# Side-chain edits to an antibody Fv modelled against PqqD

The binder covers a surface of PqqD, the pyrroloquinoline quinone biosynthesis peptide chaperone from a Deltaproteobacteria bacterium, where a strand and its adjoining loops meet helices rich in charged residues. The binder is an antibody Fv, numbered sequentially along each chain. All structures and binding outcomes here are computed, not measured.

Target sequence: MIPATGKPSLAPKARLRFDRISGGDMLLYPERGLALNGTAASILKLCDGDRTVEGIVGELHREYLDRTDDDVRHEVSEFLEDLLKRGLLRVLG

Starting Fv: VH: QVQLVQSGAEVKKPGASVKLSCKASGYSLRHSLINWVRQAPGQGLEWIGRIDMESGGTSYAQKFQGRATLTADESTSTAYMELSSLRSEDTAVYFCARSSSLTSDLYLDYWGQGTLVTVSS VL: DIQMTQSPSSLSASVGDRVTITCRASQSIGFSLNWYQQKPGKAPKLLIYAANYLQSGVPSRFSGSGSGTDFTLTISSLQPEDFATYYCQQDYDDPDTFGQGTKVEIK

Modelled complex:
């Protein structure tokens, strides 16, 4: 659904923060928080409004050499689409 | 389209064991937890446990601790559940269901079709 | 274990009715509450996750609300295909637990 040429970034209401109590990254937005695993956090750290989805996939694939491009693309797309559905992401063209 | 395809129906006698499989097609289960949920005839849903497909880490409902064993073969995208010391009360449809391990939200977004296990003498 | 109590156990309603189903947790679970629809002979289907987010492909007549201990699933205008059993489920703490189910019958 999100095009490979789209440039995702966090919506203004959302913040990525490290939580020392849990020892993991959290996506924070008004009245809620969402704990993230290491892969999800890595994806969001690459969502800078300048990188395309294709570029994010390429960078993650380099980090996870035992994976196929299709596996990485599926995980990135699934995660970003969920965040877009929740209003936590925006995509620049 | 993502599908979880489960093994076929089983008929067992009391005291036997059964091993069920759940195979993903169309995607990798690497960042997935496979949950097992059963439903006895005319009854509601009962969670048995789940397995992290990448790490092999498991969690079980106390009722099934010691009787259920969850295993995974990430390379074939297949999860397994073995249930031992079967009783007639174990007669049920057994579902596998996927949740993402990417976040703390563990909702069950993909379900297998279920496997009927009948335990009778 | 966190016990989930659904209400009512069953109901009969007409096409076009507004239907509400409630789910109460035995302790606060924040927003960690999901809703599933199950038709006879089929696997459950996810409707709502994290209390109020609509799963893709689910009609907009379904909505969820609540937090803490009290949650509601609403069908704004009941359709013939909504004849099913509905389950709530918490994913806040292990073991996952489901409500007993609510059977919705069309008059």

Each variant is built from and compared with the parent, the best design up to that point.

## 1. Heavy-chain Asp105→Asn and light-chain Gln55→Tyr

Carrying heavy-chain Asp105→Asn and light-chain Gln55→Tyr, the binder is predicted to bind far worse than the parent. In the parent, Asp105 of CDR-H3 rests against target Leu34 and forms a salt bridge with target Arg86, while Gln55 only grazes target Lys85. The variant cannot be placed reliably on the target. Losing the charge that pairs with Arg86 is a plausible cause, although the bulkier tyrosine may contribute. The parent stays.

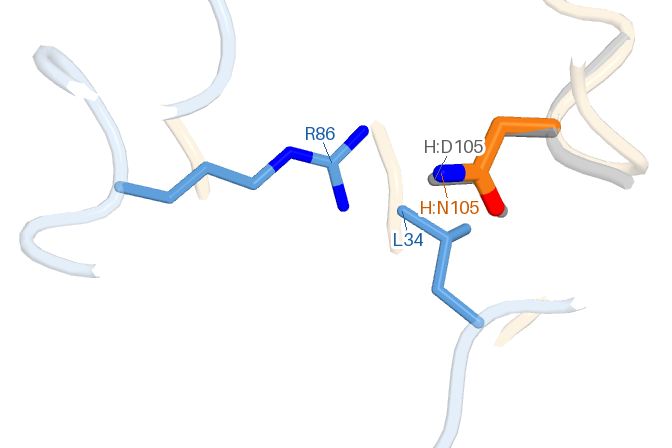
Heavy-chain Asp105→Asn, laid onto the parent's pose near target Leu34 and Arg86, with the old side chain gray, the new one orange and target residues blue. Dashes in these pictures mark polar contacts in a single prediction; the description keeps to bonds found in a majority of the models.

## 2. Heavy-chain Ser104→Phe and light-chain Leu54→Gln

Judged against the parent, the variant with heavy-chain Ser104→Phe and light-chain Leu54→Gln has a looser predicted hold. Ser104 pairs its backbone with that of target Ala35 and makes a further hydrogen bond to the same backbone. Phenylalanine keeps the pairing and reaches target Leu36, but loses the further bond, which may outweigh the added contact. Light-chain position 54 merely brushes target Lys85 in either form. Neither edit is kept.

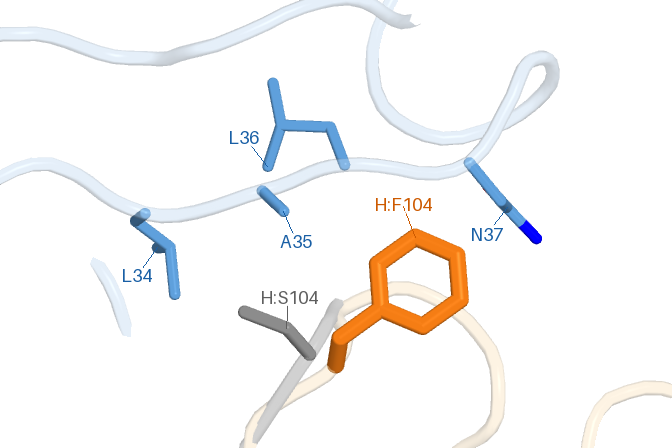
Heavy-chain Ser104→Phe beside target Leu34, Ala35, Leu36 and Asn37.

## 3. Heavy-chain Tyr27→Glu and Ser104→Thr

Together, heavy-chain Tyr27→Glu and Ser104→Thr severely hurt predicted binding. No dependable pose emerges, so explanations rest on the parent's contacts. Glutamate replaces a CDR-H1 ring lying against target His74 and brings negative charge toward an acidic helix. Threonine retains a hydroxyl, but its branch could crowd the backbone of target Ala35. Either could be responsible, and both are dropped.

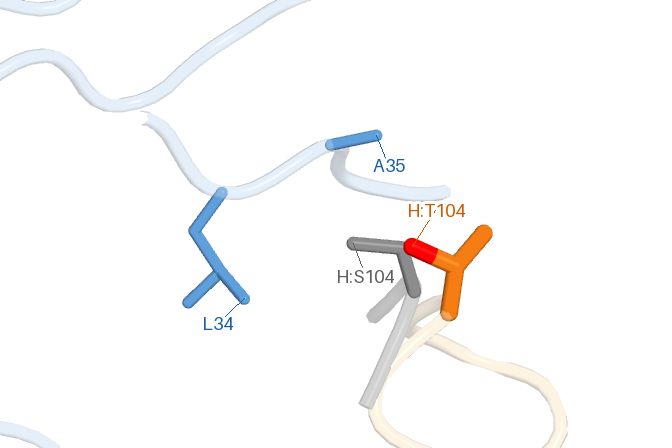
Heavy-chain Ser104→Thr, laid onto the parent's pose beside target Leu34 and Ala35.

## 4. Heavy-chain Tyr107→Met and light-chain Phe31→Leu

With heavy-chain Tyr107→Met and light-chain Phe31→Leu, the binder is expected to bind much like the parent. Both residues at heavy-chain 107 only skim target Arg86. Light-chain Phe31 lies against target Arg32, whereas leucine hardly reaches it, and light-chain Asn52 and Tyr53 also lose contacts there. Heavy-chain Asp105 gains a salt bridge with that arginine, possibly compensating. The parent is retained.

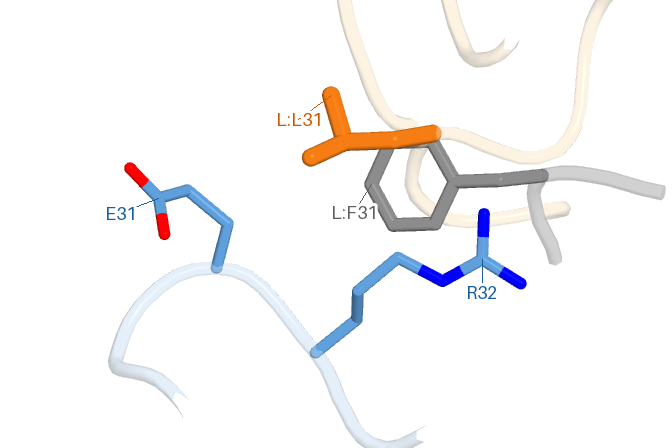
Light-chain Phe31→Leu near target Glu31 and Arg32.

## 5. Heavy-chain Asp105→Glu

The heavy-chain Asp105→Glu variant has a firmer modelled hold than the parent. Glutamate preserves the contact with target Leu34 and the salt bridge with target Arg86, although it approaches the like charge of target Asp82. Light-chain Tyr49 now also leans on Arg86, while heavy-chain Thr103 leaves target Phe79. The extra methylene may let the carboxylate meet the arginine with less strain. This variant becomes the parent.

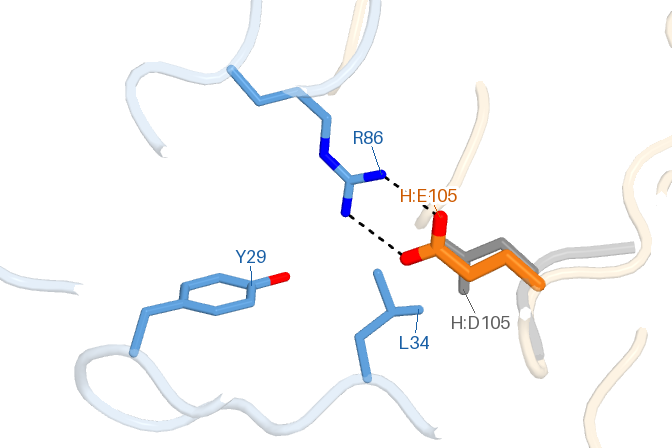
Heavy-chain Asp105→Glu among target Tyr29, Leu34 and Arg86.

## 6. Heavy-chain Glu105→Gln

Heavy-chain Glu105→Gln sharply hurts predicted binding. Glutamine has nearly the same shape and still touches target Leu34, but offers target Arg86 a neutral hydrogen bond in place of a salt bridge. Relief from the nearby charge of target Asp82 does not appear to compensate. This lone edit points to a need for negative charge here, consistent with the earlier asparagine variant. Glu105 stays.

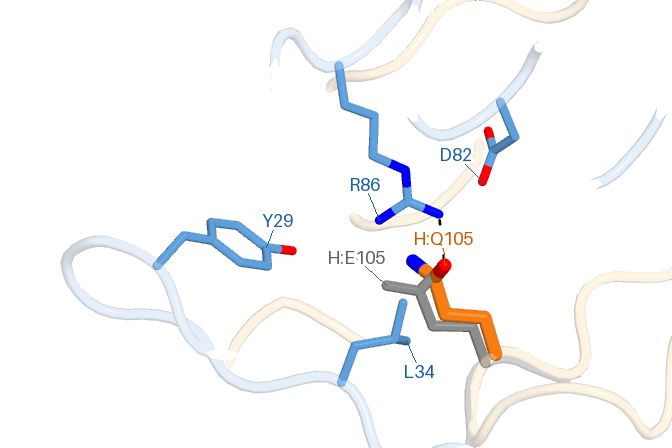
Heavy-chain Glu105→Gln with target Tyr29, Leu34, Asp82 and Arg86.

## 7. Heavy-chain His31→Arg and light-chain Tyr49→Asn

Carrying heavy-chain His31→Arg and light-chain Tyr49→Asn, the binder is predicted to bind worse than the parent. Arg31 keeps histidine's contacts with target Thr39 and Glu75 and adds a salt bridge with target Asp69, but neighbouring heavy-chain Arg30 loses target Asp66 and Arg67. In the light-chain framework, Tyr49 hydrogen-bonds to target Asp82 and Lys85 and rests against Arg86, contacts that the shorter asparagine largely gives up. These losses probably outweigh the new bridge, and the parent stands.

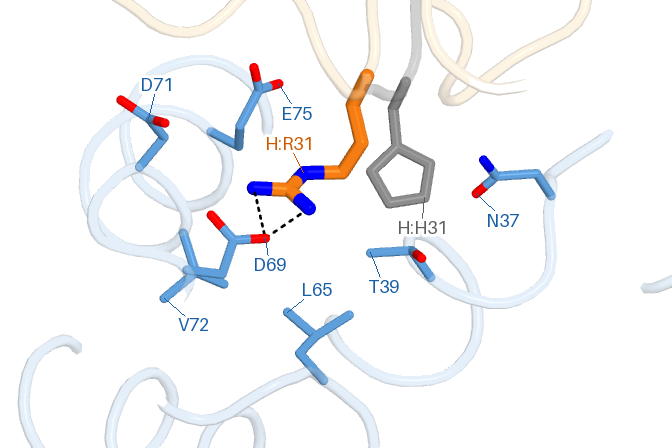
Heavy-chain His31→Arg near target Thr39, Asp69 and Glu75.

## 8. Heavy-chain His31→Asn and Ser104→Asn

With heavy-chain His31→Asn and Ser104→Asn, the predicted hold is firmer than the parent's. Asn31 still fits against target Thr39 and Glu75, and adds hydrogen bonds to target Asn37 and Glu75, a role suited to an amide that both donates and accepts. Asn104 reproduces serine's bonds to the backbone of target Ala35. The contacts suggest position 31 as the source of the gain, but neither edit is tested alone. Both pass into the new parent.

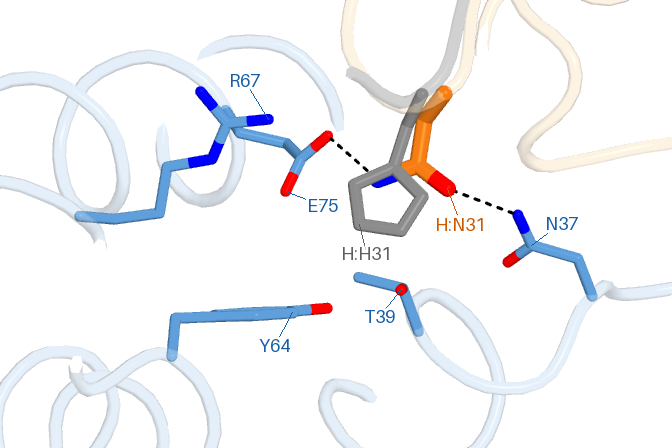
Heavy-chain His31→Asn near target Asn37, Thr39 and Glu75.

## 9. Heavy-chain Ser101→Tyr and Tyr110→Phe

The combination of heavy-chain Ser101→Tyr and Tyr110→Phe is roughly neutral for predicted binding. Position 101 bonds to target Asn37 through its backbone, and tyrosine keeps that bond while adding side-chain contact. Phe110 lacks the hydroxyl that bonded to target Glu78. The gain and loss may cancel, or both may be minor. The parent is unchanged.

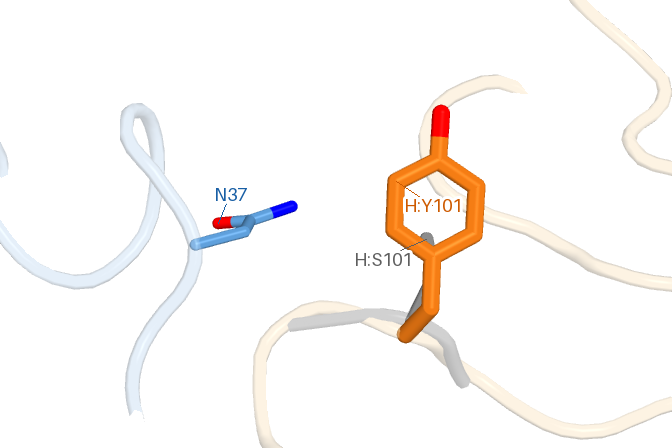
Heavy-chain Ser101→Tyr beside target Asn37.

## 10. Heavy-chain Arg30→Asp and Leu102→Tyr

Bearing heavy-chain Arg30→Asp and Leu102→Tyr, the binder is modelled to bind worse than the parent. Asp30 turns a like-charge encounter with target Arg67 into a salt bridge, but loses target Tyr64 and nears the negative charge of target Glu75. Leu102 nestles among target Thr39, Ala40, Glu75 and Phe79. Tyrosine keeps most of this but trades its snug contact with Glu75 for a backbone-directed hydrogen bond, and heavy-chain Tyr110 releases target Glu78. An oversized ring or the new repulsion could explain the decline. Both edits are discarded.

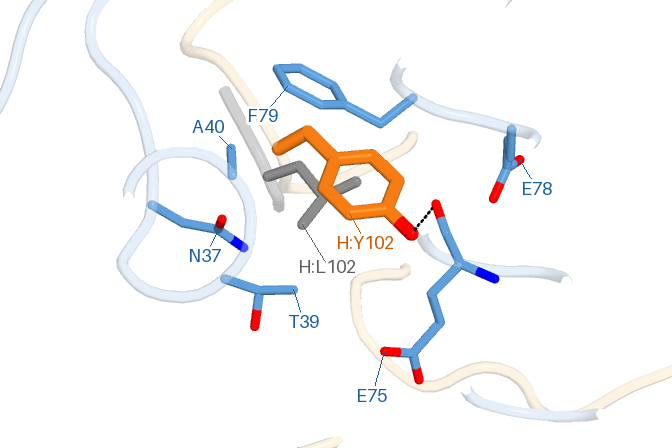
Heavy-chain Leu102→Tyr among target Asn37, Thr39, Ala40, Glu75 and Phe79.

## 11. Light-chain Phe31→Tyr

The light-chain Phe31→Tyr variant's computed hold is about as firm as the parent's. Either ring lies against target Arg32, as aromatic groups often do with arginine, and the added hydroxyl finds no new partner. Phe31 remains.

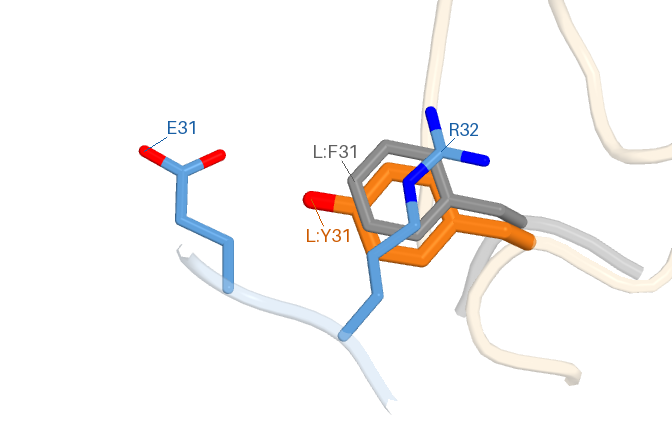
Light-chain Phe31→Tyr beside target Glu31 and Arg32.

## 12. Heavy-chain Arg30→Thr and Ser101→Ala

Heavy-chain Arg30→Thr and Ser101→Ala together leave predicted binding about level. Thr30 still touches target Arg67, shedding both the like-charge encounter and the contact with target Tyr64. Ala101 keeps the backbone bond to target Asn37. Neither original side chain therefore seems essential, but the parent is kept.

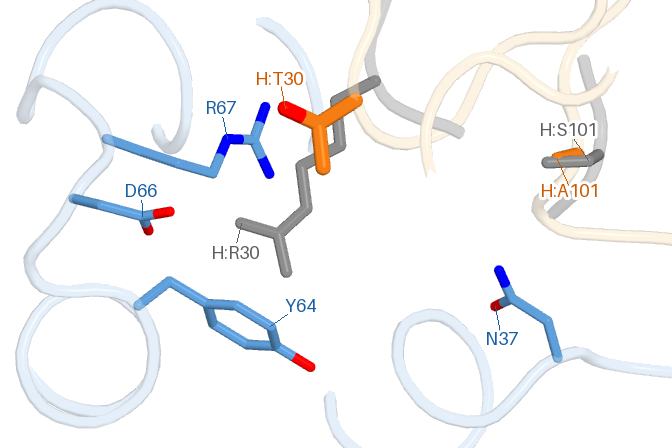
Heavy-chain Arg30→Thr and Ser101→Ala with target Asn37, Tyr64, Asp66 and Arg67.

## 13. Heavy-chain Ser101→His and light-chain Phe31→Gln

Carrying heavy-chain Ser101→His and light-chain Phe31→Gln, the binder is expected to bind about as well as the parent. The backbone bond from position 101 to target Asn37 again survives. Light-chain Gln31 exchanges ring contact with target Arg32 for a hydrogen bond, suggesting that this arginine accepts polar and aromatic neighbours alike. Neither edit goes forward.

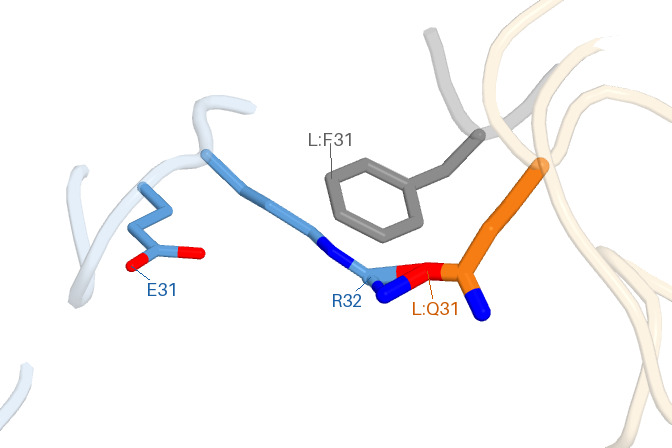
Light-chain Phe31→Gln near target Glu31 and Arg32.

## 14. Heavy-chain Asn31→Thr and Leu102→Ile

Relative to the parent, the variant with heavy-chain Asn31→Thr and Leu102→Ile has a much looser predicted hold. Thr31 keeps target Glu75 but loses the bond to target Asn37, and both edited residues lose contact with target Thr39. Nearby, heavy-chain Asn104 loses its hydrogen bonds to target Ala35. Both replacements branch close to the backbone and may shift CDR-H3 off the target strand, though their effects cannot be separated. New contacts with target Asp66, Arg67 and Phe79 apparently fail to compensate, and the parent stays.

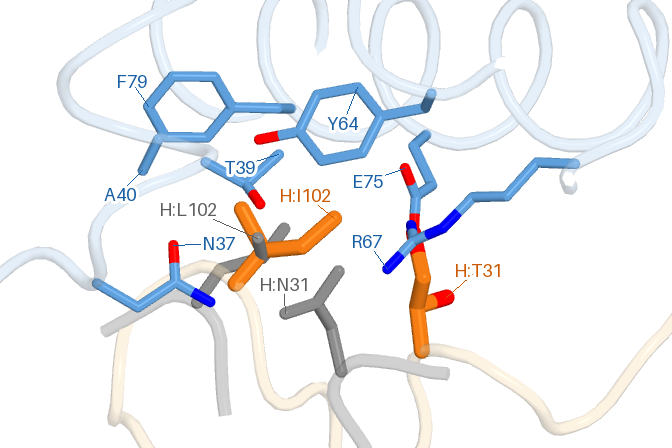
Heavy-chain Leu102→Ile and Asn31→Thr around target Asn37, Thr39, Ala40, Glu75 and Phe79.

## 15. Heavy-chain Asp109→Asn and light-chain Asp93→Ser

Heavy-chain Asp109→Asn with light-chain Asp93→Ser helps predicted binding. Asp109 sits near the like charge of target Glu78, whereas Asn109 makes no persistent target contact. Light-chain position 93 has none in either form. Relief of repulsion is the likeliest explanation, but both edits remove a negative charge and neither can take sole credit. Both are carried forward.

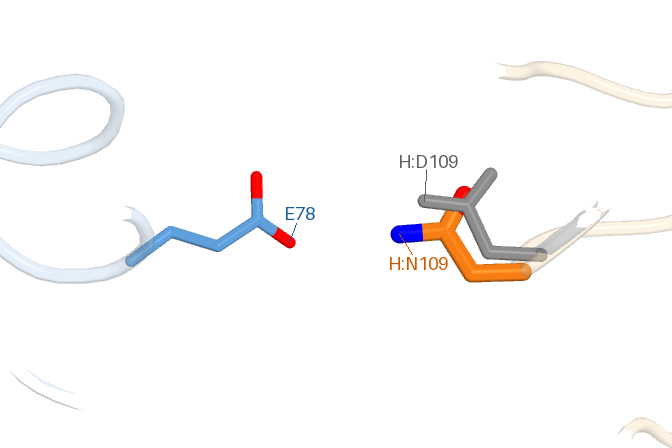
Heavy-chain Asp109→Asn near target Glu78.

## The final design and what the target favors

The best design overall carries heavy-chain His31→Asn, Ser104→Asn, Asp105→Glu and Asp109→Asn, plus light-chain Asp93→Ser. It is predicted to bind far better than the starting Fv, with a confidently modelled interface.

Final Fv: VH: QVQLVQSGAEVKKPGASVKLSCKASGYSLRNSLINWVRQAPGQGLEWIGRIDMESGGTSYAQKFQGRATLTADESTSTAYMELSSLRSEDTAVYFCARSSSLTNELYLNYWGQGTLVTVSS VL: DIQMTQSPSSLSASVGDRVTITCRASQSIGFSLNWYQQKPGKAPKLLIYAANYLQSGVPSRFSGSGSGTDFTLTISSLQPEDFATYYCQQDYSDPDTFGQGTKVEIK

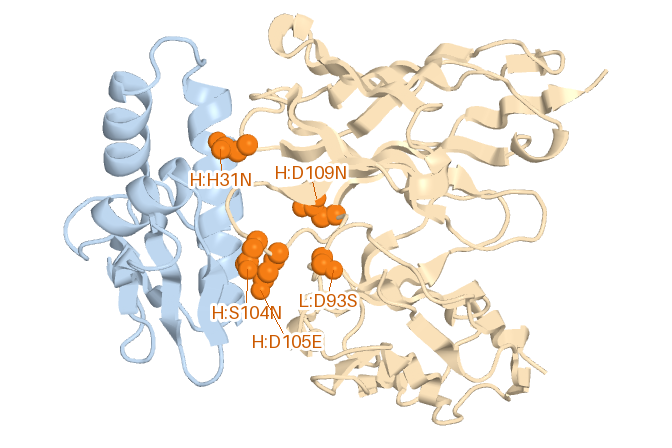
The final complex, with the target pale blue, the binder pale orange and side chains that differ from the start as orange spheres.

The predictions most clearly favor an acid at heavy-chain 105 facing target Arg86, preferably glutamate. Paired edits give less certain support to leucine at heavy-chain 102 against target Ala40 and Phe79, asparagine at 104 along the backbone of target Ala35, and asparagine at 31 between target Asn37 and Glu75. They also favor keeping heavy-chain Tyr27 against target His74 and light-chain Tyr49 against target Asp82, Lys85 and Arg86. Heavy-chain 101 and light-chain 31 tolerate varied side chains.

The predictions argue against neutralizing heavy-chain 105 and, more tentatively, against aromatic or β-branched replacements at heavy-chain 102 and 104, or acids near target Glu75 and Glu78.